Shaping an antibody against a Mesorhizobium nucleotidyltransferase domain

The target is a nucleotidyltransferase domain-containing protein from Mesorhizobium sp., possibly just one domain of it. Its site combines a helical surface with an adjoining loop and strand.

Target sequence: MKSRSLLQAAGVFEMIFACRVAGICSDWYVFGSVARGAQLPSDIDILCIVQKPGDVSAVYRASEVHLLRAPIHLRILSVENEASLNFIKRCSAVPLL

The binder is an antibody Fv, with its heavy chain (HC) and light chain (LC) each numbered sequentially. Binder residues carry a chain label; other residues belong to the target.

Starting design: VH: QVQLQQSGAELVRAGSSVKMSCKASGYTSTAAAFNWVKQRPGQGLEWIGYIKTAHGSASYNEKFKGKTTLTVDRSSSTAYMQLRSLTSEDAAVYFCARQYVLRPGGIPILGISWGQGTTLTVSS VL: DIQMTQTTSSLSASLGDRVTISCRASQDVFAILNWYQQKPDGTVKLLIYYASDLHSGVPSRFSGSGSGTDYSLTISNLEHEDIATYFCQQTIQSPKTFGGGTKLEIK

Predicted structure:
Amino acid sequence: MKSRSLLQAAGVFEMIFACRVAGICSDWYVFGSVARGAQLPSDIDILCIVQKPGDVSAVYRASEVHLLRAPIHLRILSVENEASLNFIKRCSAVPLL
Amino acid sequence: QVQLQQSGAELVRAGSSVKMSCKASGYTSTAAAFNWVKQRPGQGLEWIGYIKTAHGSASYNEKFKGKTTLTVDRSSSTAYMQLRSLTSEDAAVYFCARQYVLRPGGIPILGISWGQGTTLTVSS
Amino acid sequence: DIQMTQTTSSLSASLGDRVTISCRASQDVFAILNWYQQKPDGTVKLLIYYASDLHSGVPSRFSGSGSGTDYSLTISNLEHEDIATYFCQQTIQSPKTFGGGTKLEIK
């Protein structure tokens, strides 16, 4: 899949790995133009869903250097927020892994 | 420590444009974000936007999208902000603030250094 | 947009006092919140990031706390150099909005 190569080059999987090493229970998705197959997106839209609301800041701490290095736009929701917003379905977000 | 030096005070006629700079010096990395902040006299702080040095990608407060353009020269570690179609509402002090991450011993520590501000006066 | 409210615009205290400055967000900001000090000469510096983490070089008499929508900055053992205006800022989403500021004066 061409999107996987783009995400790898931007360091998205390194970012996800850093959160896993930190012990954060999270699920990761891509949305926006990259999810729709764009070849040269201006931004890479990433969604992270955390089990515990207290882990939002932990995700940002683990992600900071990656967010500075690449044009990644990170959205973080709790499981409760996602259940209410249905963001995955409404934005056709594609799971990563 | 990273130090930020902003360009000098500006007196500019209404309707024209101005471009101001913010230069980072010291031990700087290429992975940083330059934020720009407006402060009118006696008032609070208003976030304008940022630009990331690694790829030149910018993000704007919607209020400022038609007013401002952010650019960066990575070779000189200098960020620029252009304001266009100046009015009296644009008269303010403009700060740059550089966000970066340090990893002493592998532990990430957030840093934000502020410039001294650039005073903009708009004449009619 | 997330609104950040500092209801106290001005606060007066004595040397050696303990003061607390409040900041309220219009929605949960998940502790993704900074505190800044602006001295009377206009210079600004970071005090606290992630609601409670002390920035390098900042005296330990400064501390931050809070969660959800309610956050605070505490200054213990107030010193003359602490005369400043204090701003909170959420950075969870754009626009990255500031509170209106709390000016600290010494009696």

Everything said here about structures and binding outcomes is computed, not measured.

At the start, the LC lies along the helix, with LC Tyr50 against Tyr60, Arg61 and Glu64. HC Lys52 hydrogen-bonds to the backbone of Leu67, Ala70 and Ile72. This design is our first running best, and each step modifies whichever design then holds that place.

With HC A31V, HC L110H and LC Y50S in step 1, predicted binding weakens. The variant cannot be placed reliably. Serine is probably too short to replace the ring contacts and Glu64 hydrogen bond of LC Tyr50, though either HC substitution could contribute.

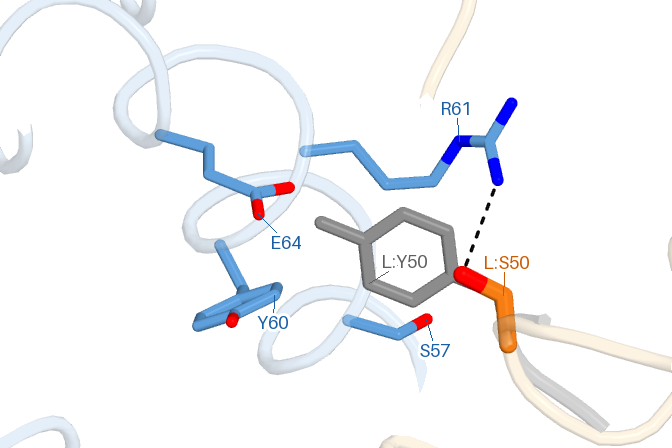
LC Y50S near Tyr60, Arg61 and Glu64, with the old side chain gray, the new one orange and target residues blue. Only one of the repeated predictions is pictured each time, with dashes for its possible hydrogen bonds; the text counts only contacts that most of the models share.

Step 2, HC S57V with HC V101A, registers as probably neutral for predicted affinity. HC Val57 gives up faint contacts with Asp43 and Pro71, while the smaller HC Ala101 keeps Glu64 and adds Val65. Neither substitution is retained here.

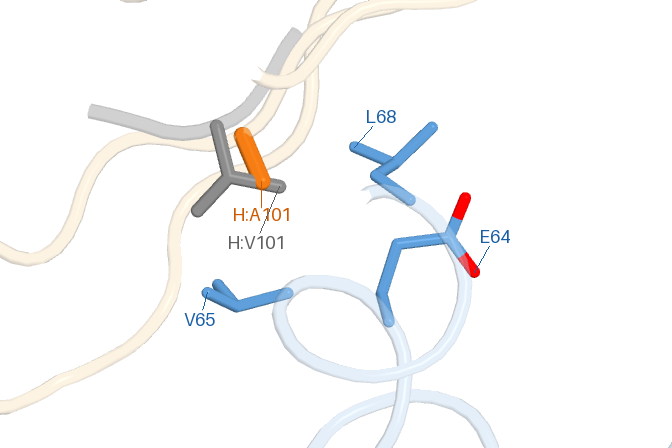
HC V101A beside Glu64, Val65 and Leu68.

The step 3 variant, carrying HC A32V, LC I32T and LC D53W, is predicted to bind far less well than the running best. No dependable pose emerges. Tryptophan cannot reproduce the salt bridge from LC Asp53 to Arg61, and threonine offers Tyr60 less nonpolar surface, but their separate effects are unknown.

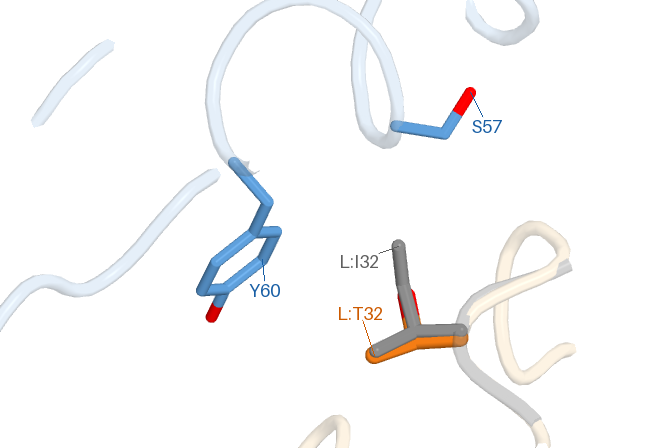
LC I32T near Ser57 and Tyr60, overlaid on the earlier design's pose.

When step 4 introduces HC V101A, HC P104R and LC F30Y, predicted binding improves. LC Tyr30 keeps the Val56 contact and adds Ser57, including a hydrogen bond through its own backbone. HC Ala101 again reaches Val65, while HC Arg104 makes no lasting contact. Elsewhere, HC Arg103 bonds to His66 and the Ala62 backbone, and the Arg61 salt bridge disappears. All three substitutions enter the running best, with the credit unresolved.

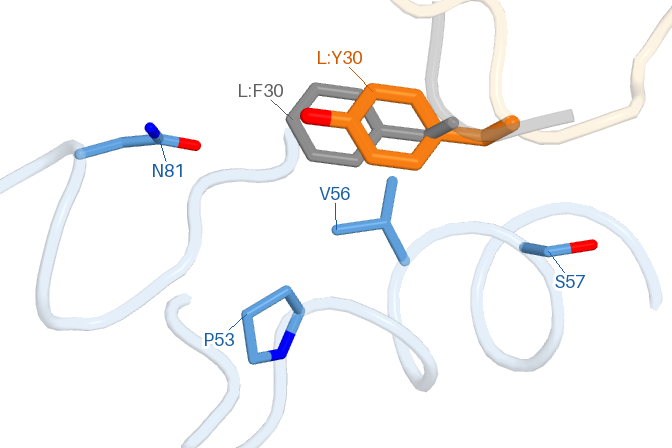
LC F30Y among Pro53, Val56, Ser57 and Asn81.

The predicted consequence of HC T30D in step 5 is preserved binding. Threonine had no regular partner, and aspartate only grazes Leu68 and Arg69, forming no salt bridge despite its complementary charge. The running best stands.

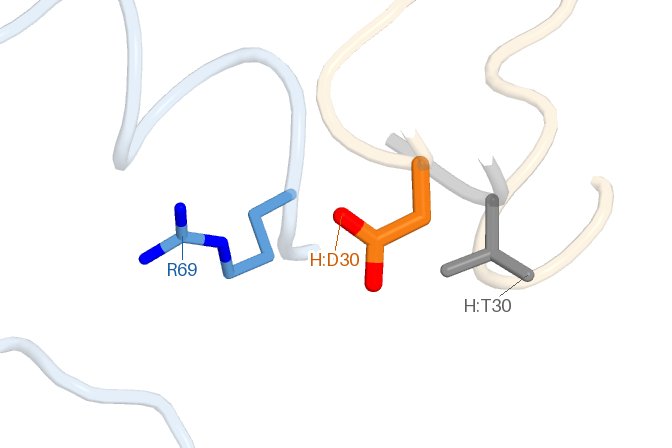
HC T30D near Arg69.

With HC A54T, HC R103W and LC Y30F in step 6, modelled binding weakens. HC Thr54 gains hydrogen bonds to the Leu68 and Arg69 backbone. However, HC Trp103 trades arginine's bonds to Ala62 and His66 for contact with Val65, and LC Phe30 loses Ser57. These losses may outweigh the gain.

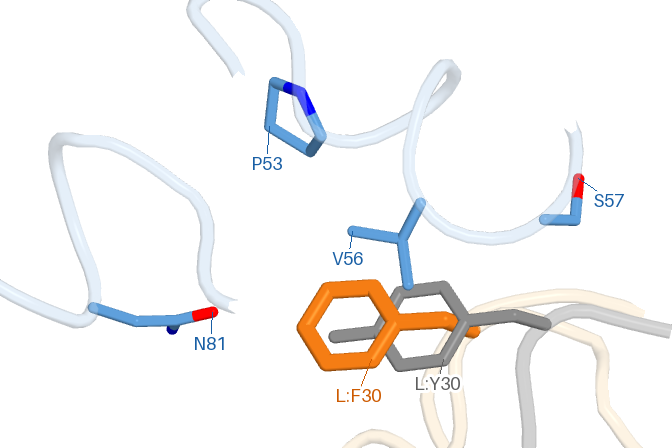
LC Y30F among Pro53, Val56, Ser57 and Asn81.

Step 7, HC S57A, signals little change in predicted affinity and is not kept. Alanine loses serine's contact with Pro71, which therefore seems to contribute little in this design.

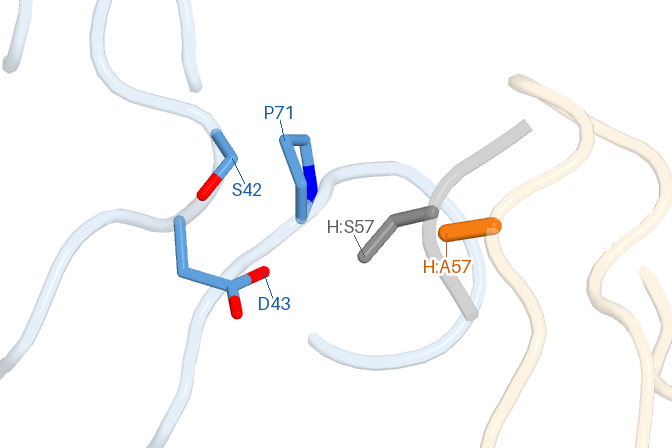
HC S57A near Ser42, Asp43 and Pro71.

In step 8, the variant with HC P108F and LC I32T is expected to bind less well than the running best. HC Phe108 meets Val65 where proline met Arg61, and HC Arg103 loses its hydrogen bonds. LC Thr32 only brushes the Tyr60 ring that isoleucine rested against. Both variants containing this threonine fare poorly, suggesting that Tyr60 prefers a larger nonpolar neighbor.

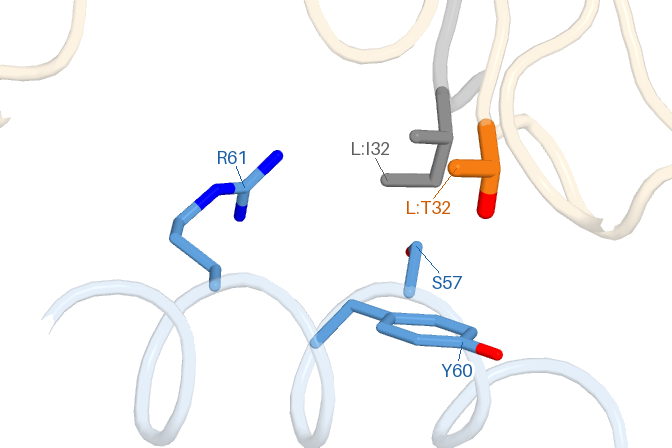
LC I32T beside Ser57, Tyr60 and Arg61.

When step 9 introduces HC A33Y and HC Q99Y, predicted binding is greatly weakened. The complex has no trustworthy arrangement. HC Ala33 sat at the edge of Leu68 and HC Gln99 bonded to Glu64, so two bulky rings may crowd this part of the helix.

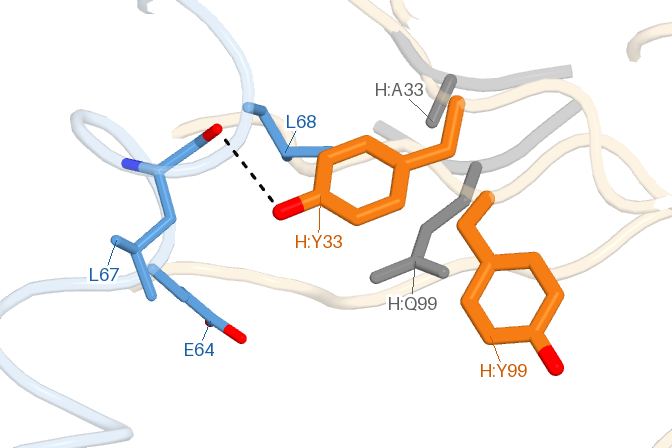
HC A33Y and HC Q99Y near Glu64, Leu67 and Leu68.

The computed consequence of LC I92Y in step 10 is strengthened binding. Tyrosine keeps isoleucine's contact with Tyr60, extends to Val56 and hydrogen-bonds to the Ile76 backbone, while its own backbone bonds to Tyr60. Its length and hydroxyl plausibly let it bridge helix and strand. The Arg61 salt bridge also returns, although some other contacts lapse. This lone substitution earns the credit and joins the running best.

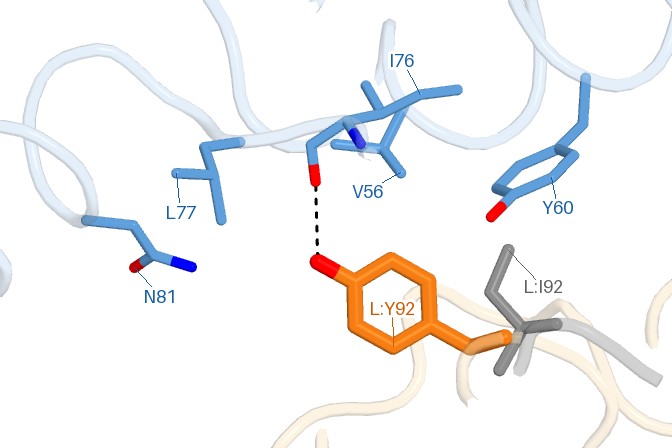
LC I92Y among Val56, Tyr60, Ile76 and Asn81.

With LC Y50R and LC Y92L in step 11, predicted binding weakens sharply. No convincing pose is found. Arginine brings positive charge beside Arg61 in place of a well-seated ring, and leucine has no hydroxyl to offer Ile76. Either could be responsible.

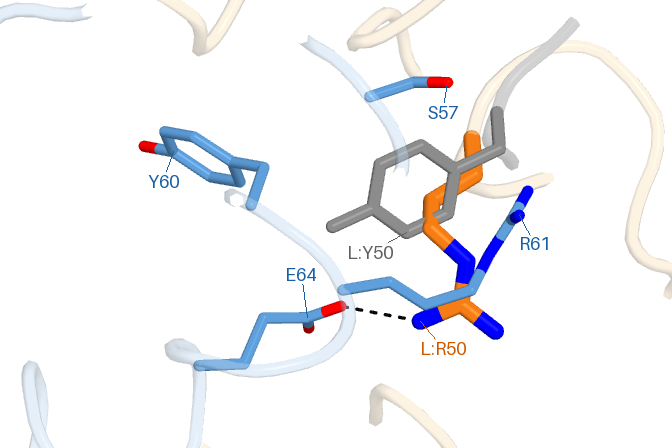
LC Y50R near Tyr60, Arg61 and Glu64.

Step 12, HC P108L with LC T91R, registers a gain in predicted affinity. Neither old residue held a persistent contact in the running best. Now HC Leu108 rests against Arg61, whose long stem suits a nonpolar partner, and the backbone of LC Arg91 bonds to Tyr60 as LC Tyr92 lets go of it. HC Lys52 also gains Leu68. The pair is carried forward and shares the credit.

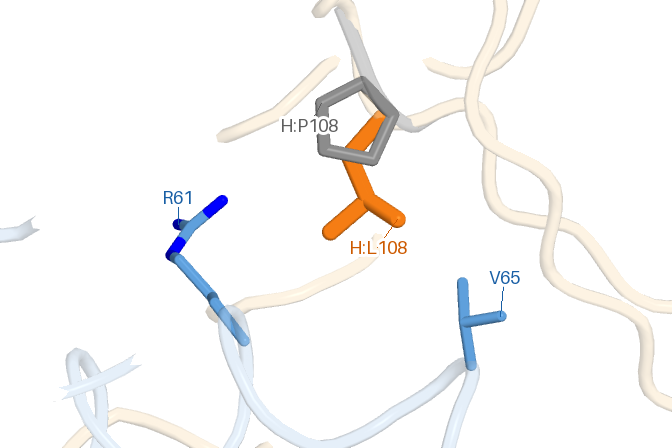
HC P108L beside Arg61 and Val65.

The step 13 variant, with HC L102I and HC L108Y, is predicted to bind about as well as the running best. HC Ile102 loses a marginal touch on Val65, and HC Tyr108 exchanges Arg61 for Val65, as phenylalanine did. The trade appears even, and the leucines stay.

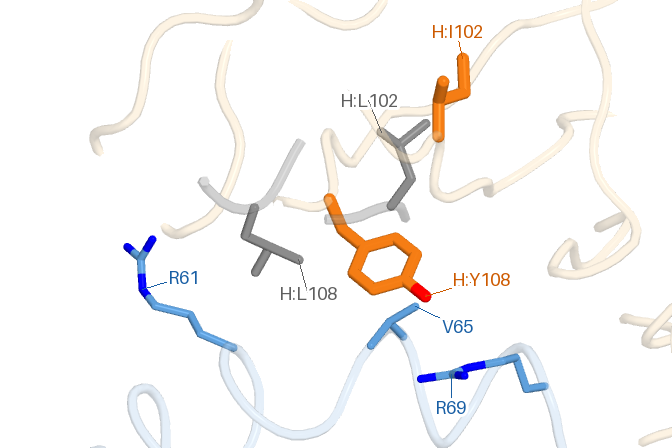
HC L108Y and HC L102I near Arg61, Val65 and Arg69.

When step 14 introduces HC Y100K, HC L102V and LC Q93H, modelled binding is essentially unchanged. Both HC positions remain peripheral, skimming Leu68 and Val65 respectively. LC His93 sits more firmly against Arg75 than glutamine did, without a net benefit, and none is retained.

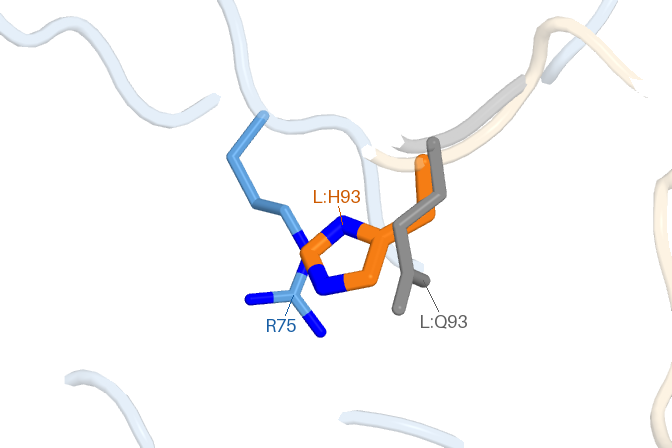
LC Q93H beside Arg75.

The expected consequence of HC T30D, HC H55N and LC Q93D in step 15 is preserved binding. HC Asn55 keeps Pro71 and swaps histidine's Ala70 contact for a bond to the Arg69 backbone. HC Asp30 just reaches Leu68, and LC Asp93 loses touch with Arg75. Again, added negative charge finds no salt bridge, and the running best stands.

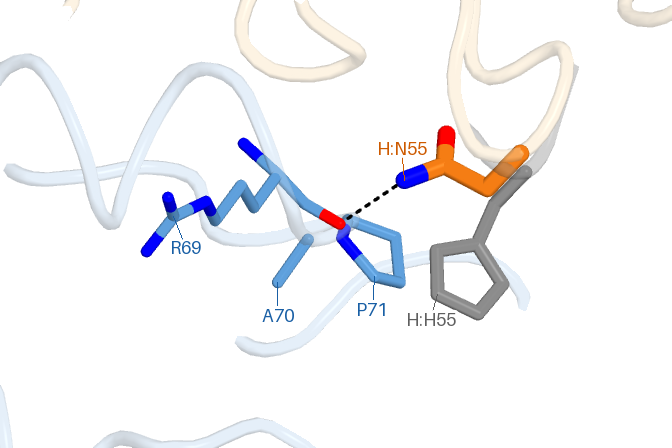
HC H55N beside Arg69, Ala70 and Pro71.

With LC Y30F and LC Y50W in step 16, predicted binding weakens greatly. LC Phe30 keeps Val56 but loses Pro53 and the hydrogen bond that tyrosine by now makes to Asn81. LC Trp50 keeps Tyr60 and Arg61 but loses Ser57 and the Glu64 bond. Both remain aromatic, which suggests that the hydroxyls matter, although tryptophan's bulk may also hurt.

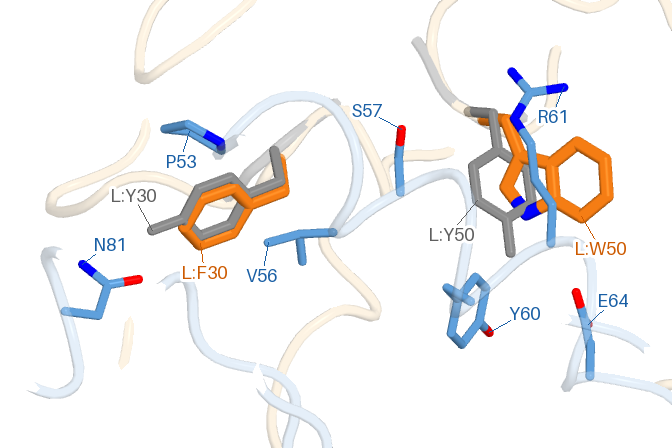
LC Y50W and LC Y30F near Val56, Tyr60, Arg61, Glu64 and Asn81.

Step 17, combining HC H55N, HC S57A and LC R91T, signals a large loss of predicted affinity. The binder has no reliable placement. Both HC substitutions were tolerated earlier, casting suspicion on the removal of LC Arg91. However, HC Ser57 now bonds to Asp43, so alanine may cost more than before.

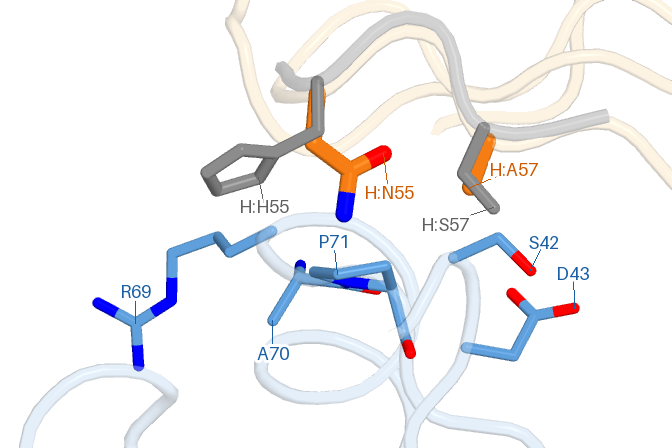
HC H55N and HC S57A near Asp43, Arg69, Ala70 and Pro71, overlaid on the earlier design's pose.

In step 18, the variant with HC Q99V and LC Q93Y is predicted to bind less well than the running best. HC Val99 skims Glu64 and Leu68 as glutamine did, and LC Tyr93 loses a faint Arg75 contact. LC Arg91 gains a salt bridge to Glu64 but drops its Tyr60 bond, and HC Ser57 releases Asp43. These mixed changes do not clearly explain the decline.

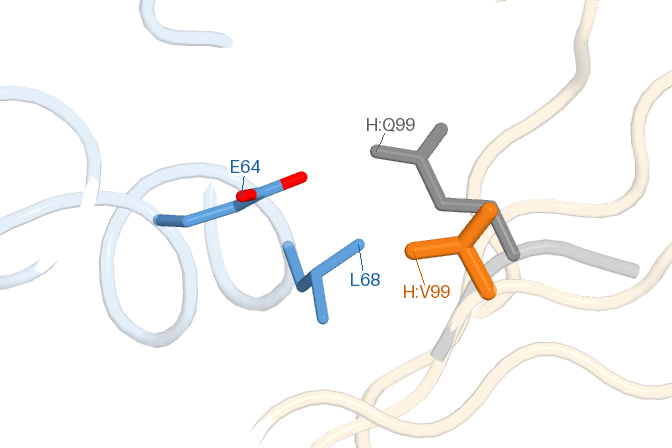
HC Q99V beside Glu64 and Leu68.

The overall best is the step 12 design, carrying HC V101A, P104R and P108L with LC F30Y, T91R and I92Y. It is predicted to bind far better than the start, with a confidently modelled interface.

Final design: VH: QVQLQQSGAELVRAGSSVKMSCKASGYTSTAAAFNWVKQRPGQGLEWIGYIKTAHGSASYNEKFKGKTTLTVDRSSSTAYMQLRSLTSEDAAVYFCARQYALRRGGILILGISWGQGTTLTVSS VL: DIQMTQTTSSLSASLGDRVTISCRASQDVYAILNWYQQKPDGTVKLLIYYASDLHSGVPSRFSGSGSGTDYSLTISNLEHEDIATYFCQQRYQSPKTFGGGTKLEIK

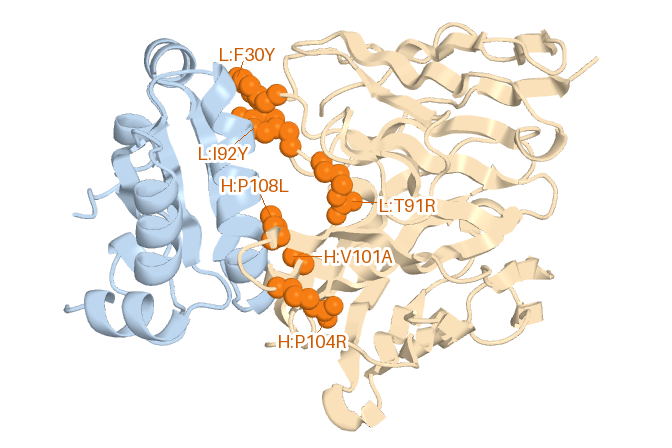
The final complex, with the target pale blue, the binder pale orange and side chains that differ from the start as orange spheres.

What does this target want? The predictions favor tyrosines that combine ring contact with hydrogen bonding: LC Tyr50 across Tyr60, Arg61 and Glu64, LC Tyr30 between Val56 and Asn81, and LC Tyr92 between Val56 and the Ile76 backbone. Only the last has its benefit isolated.

Around these, the favored design places nonpolar side chains along the helix: LC Ile32 at Tyr60, HC Leu108 at Arg61, and HC Ala101 and HC Leu110 at Glu64. LC Asp53 pairs with Arg61, and LC Arg91 is worth keeping, although its bond to Tyr60 uses the backbone. At the loop, HC Lys52 donates hydrogen bonds to the target's backbone, a role no substitution tests.

The predictions discourage replacing those tyrosines, shrinking LC Ile32, or putting large rings at HC 33 and 99 together. They offer no reward for the aspartates tried at the rim, where a nearby target arginine does not guarantee a salt bridge.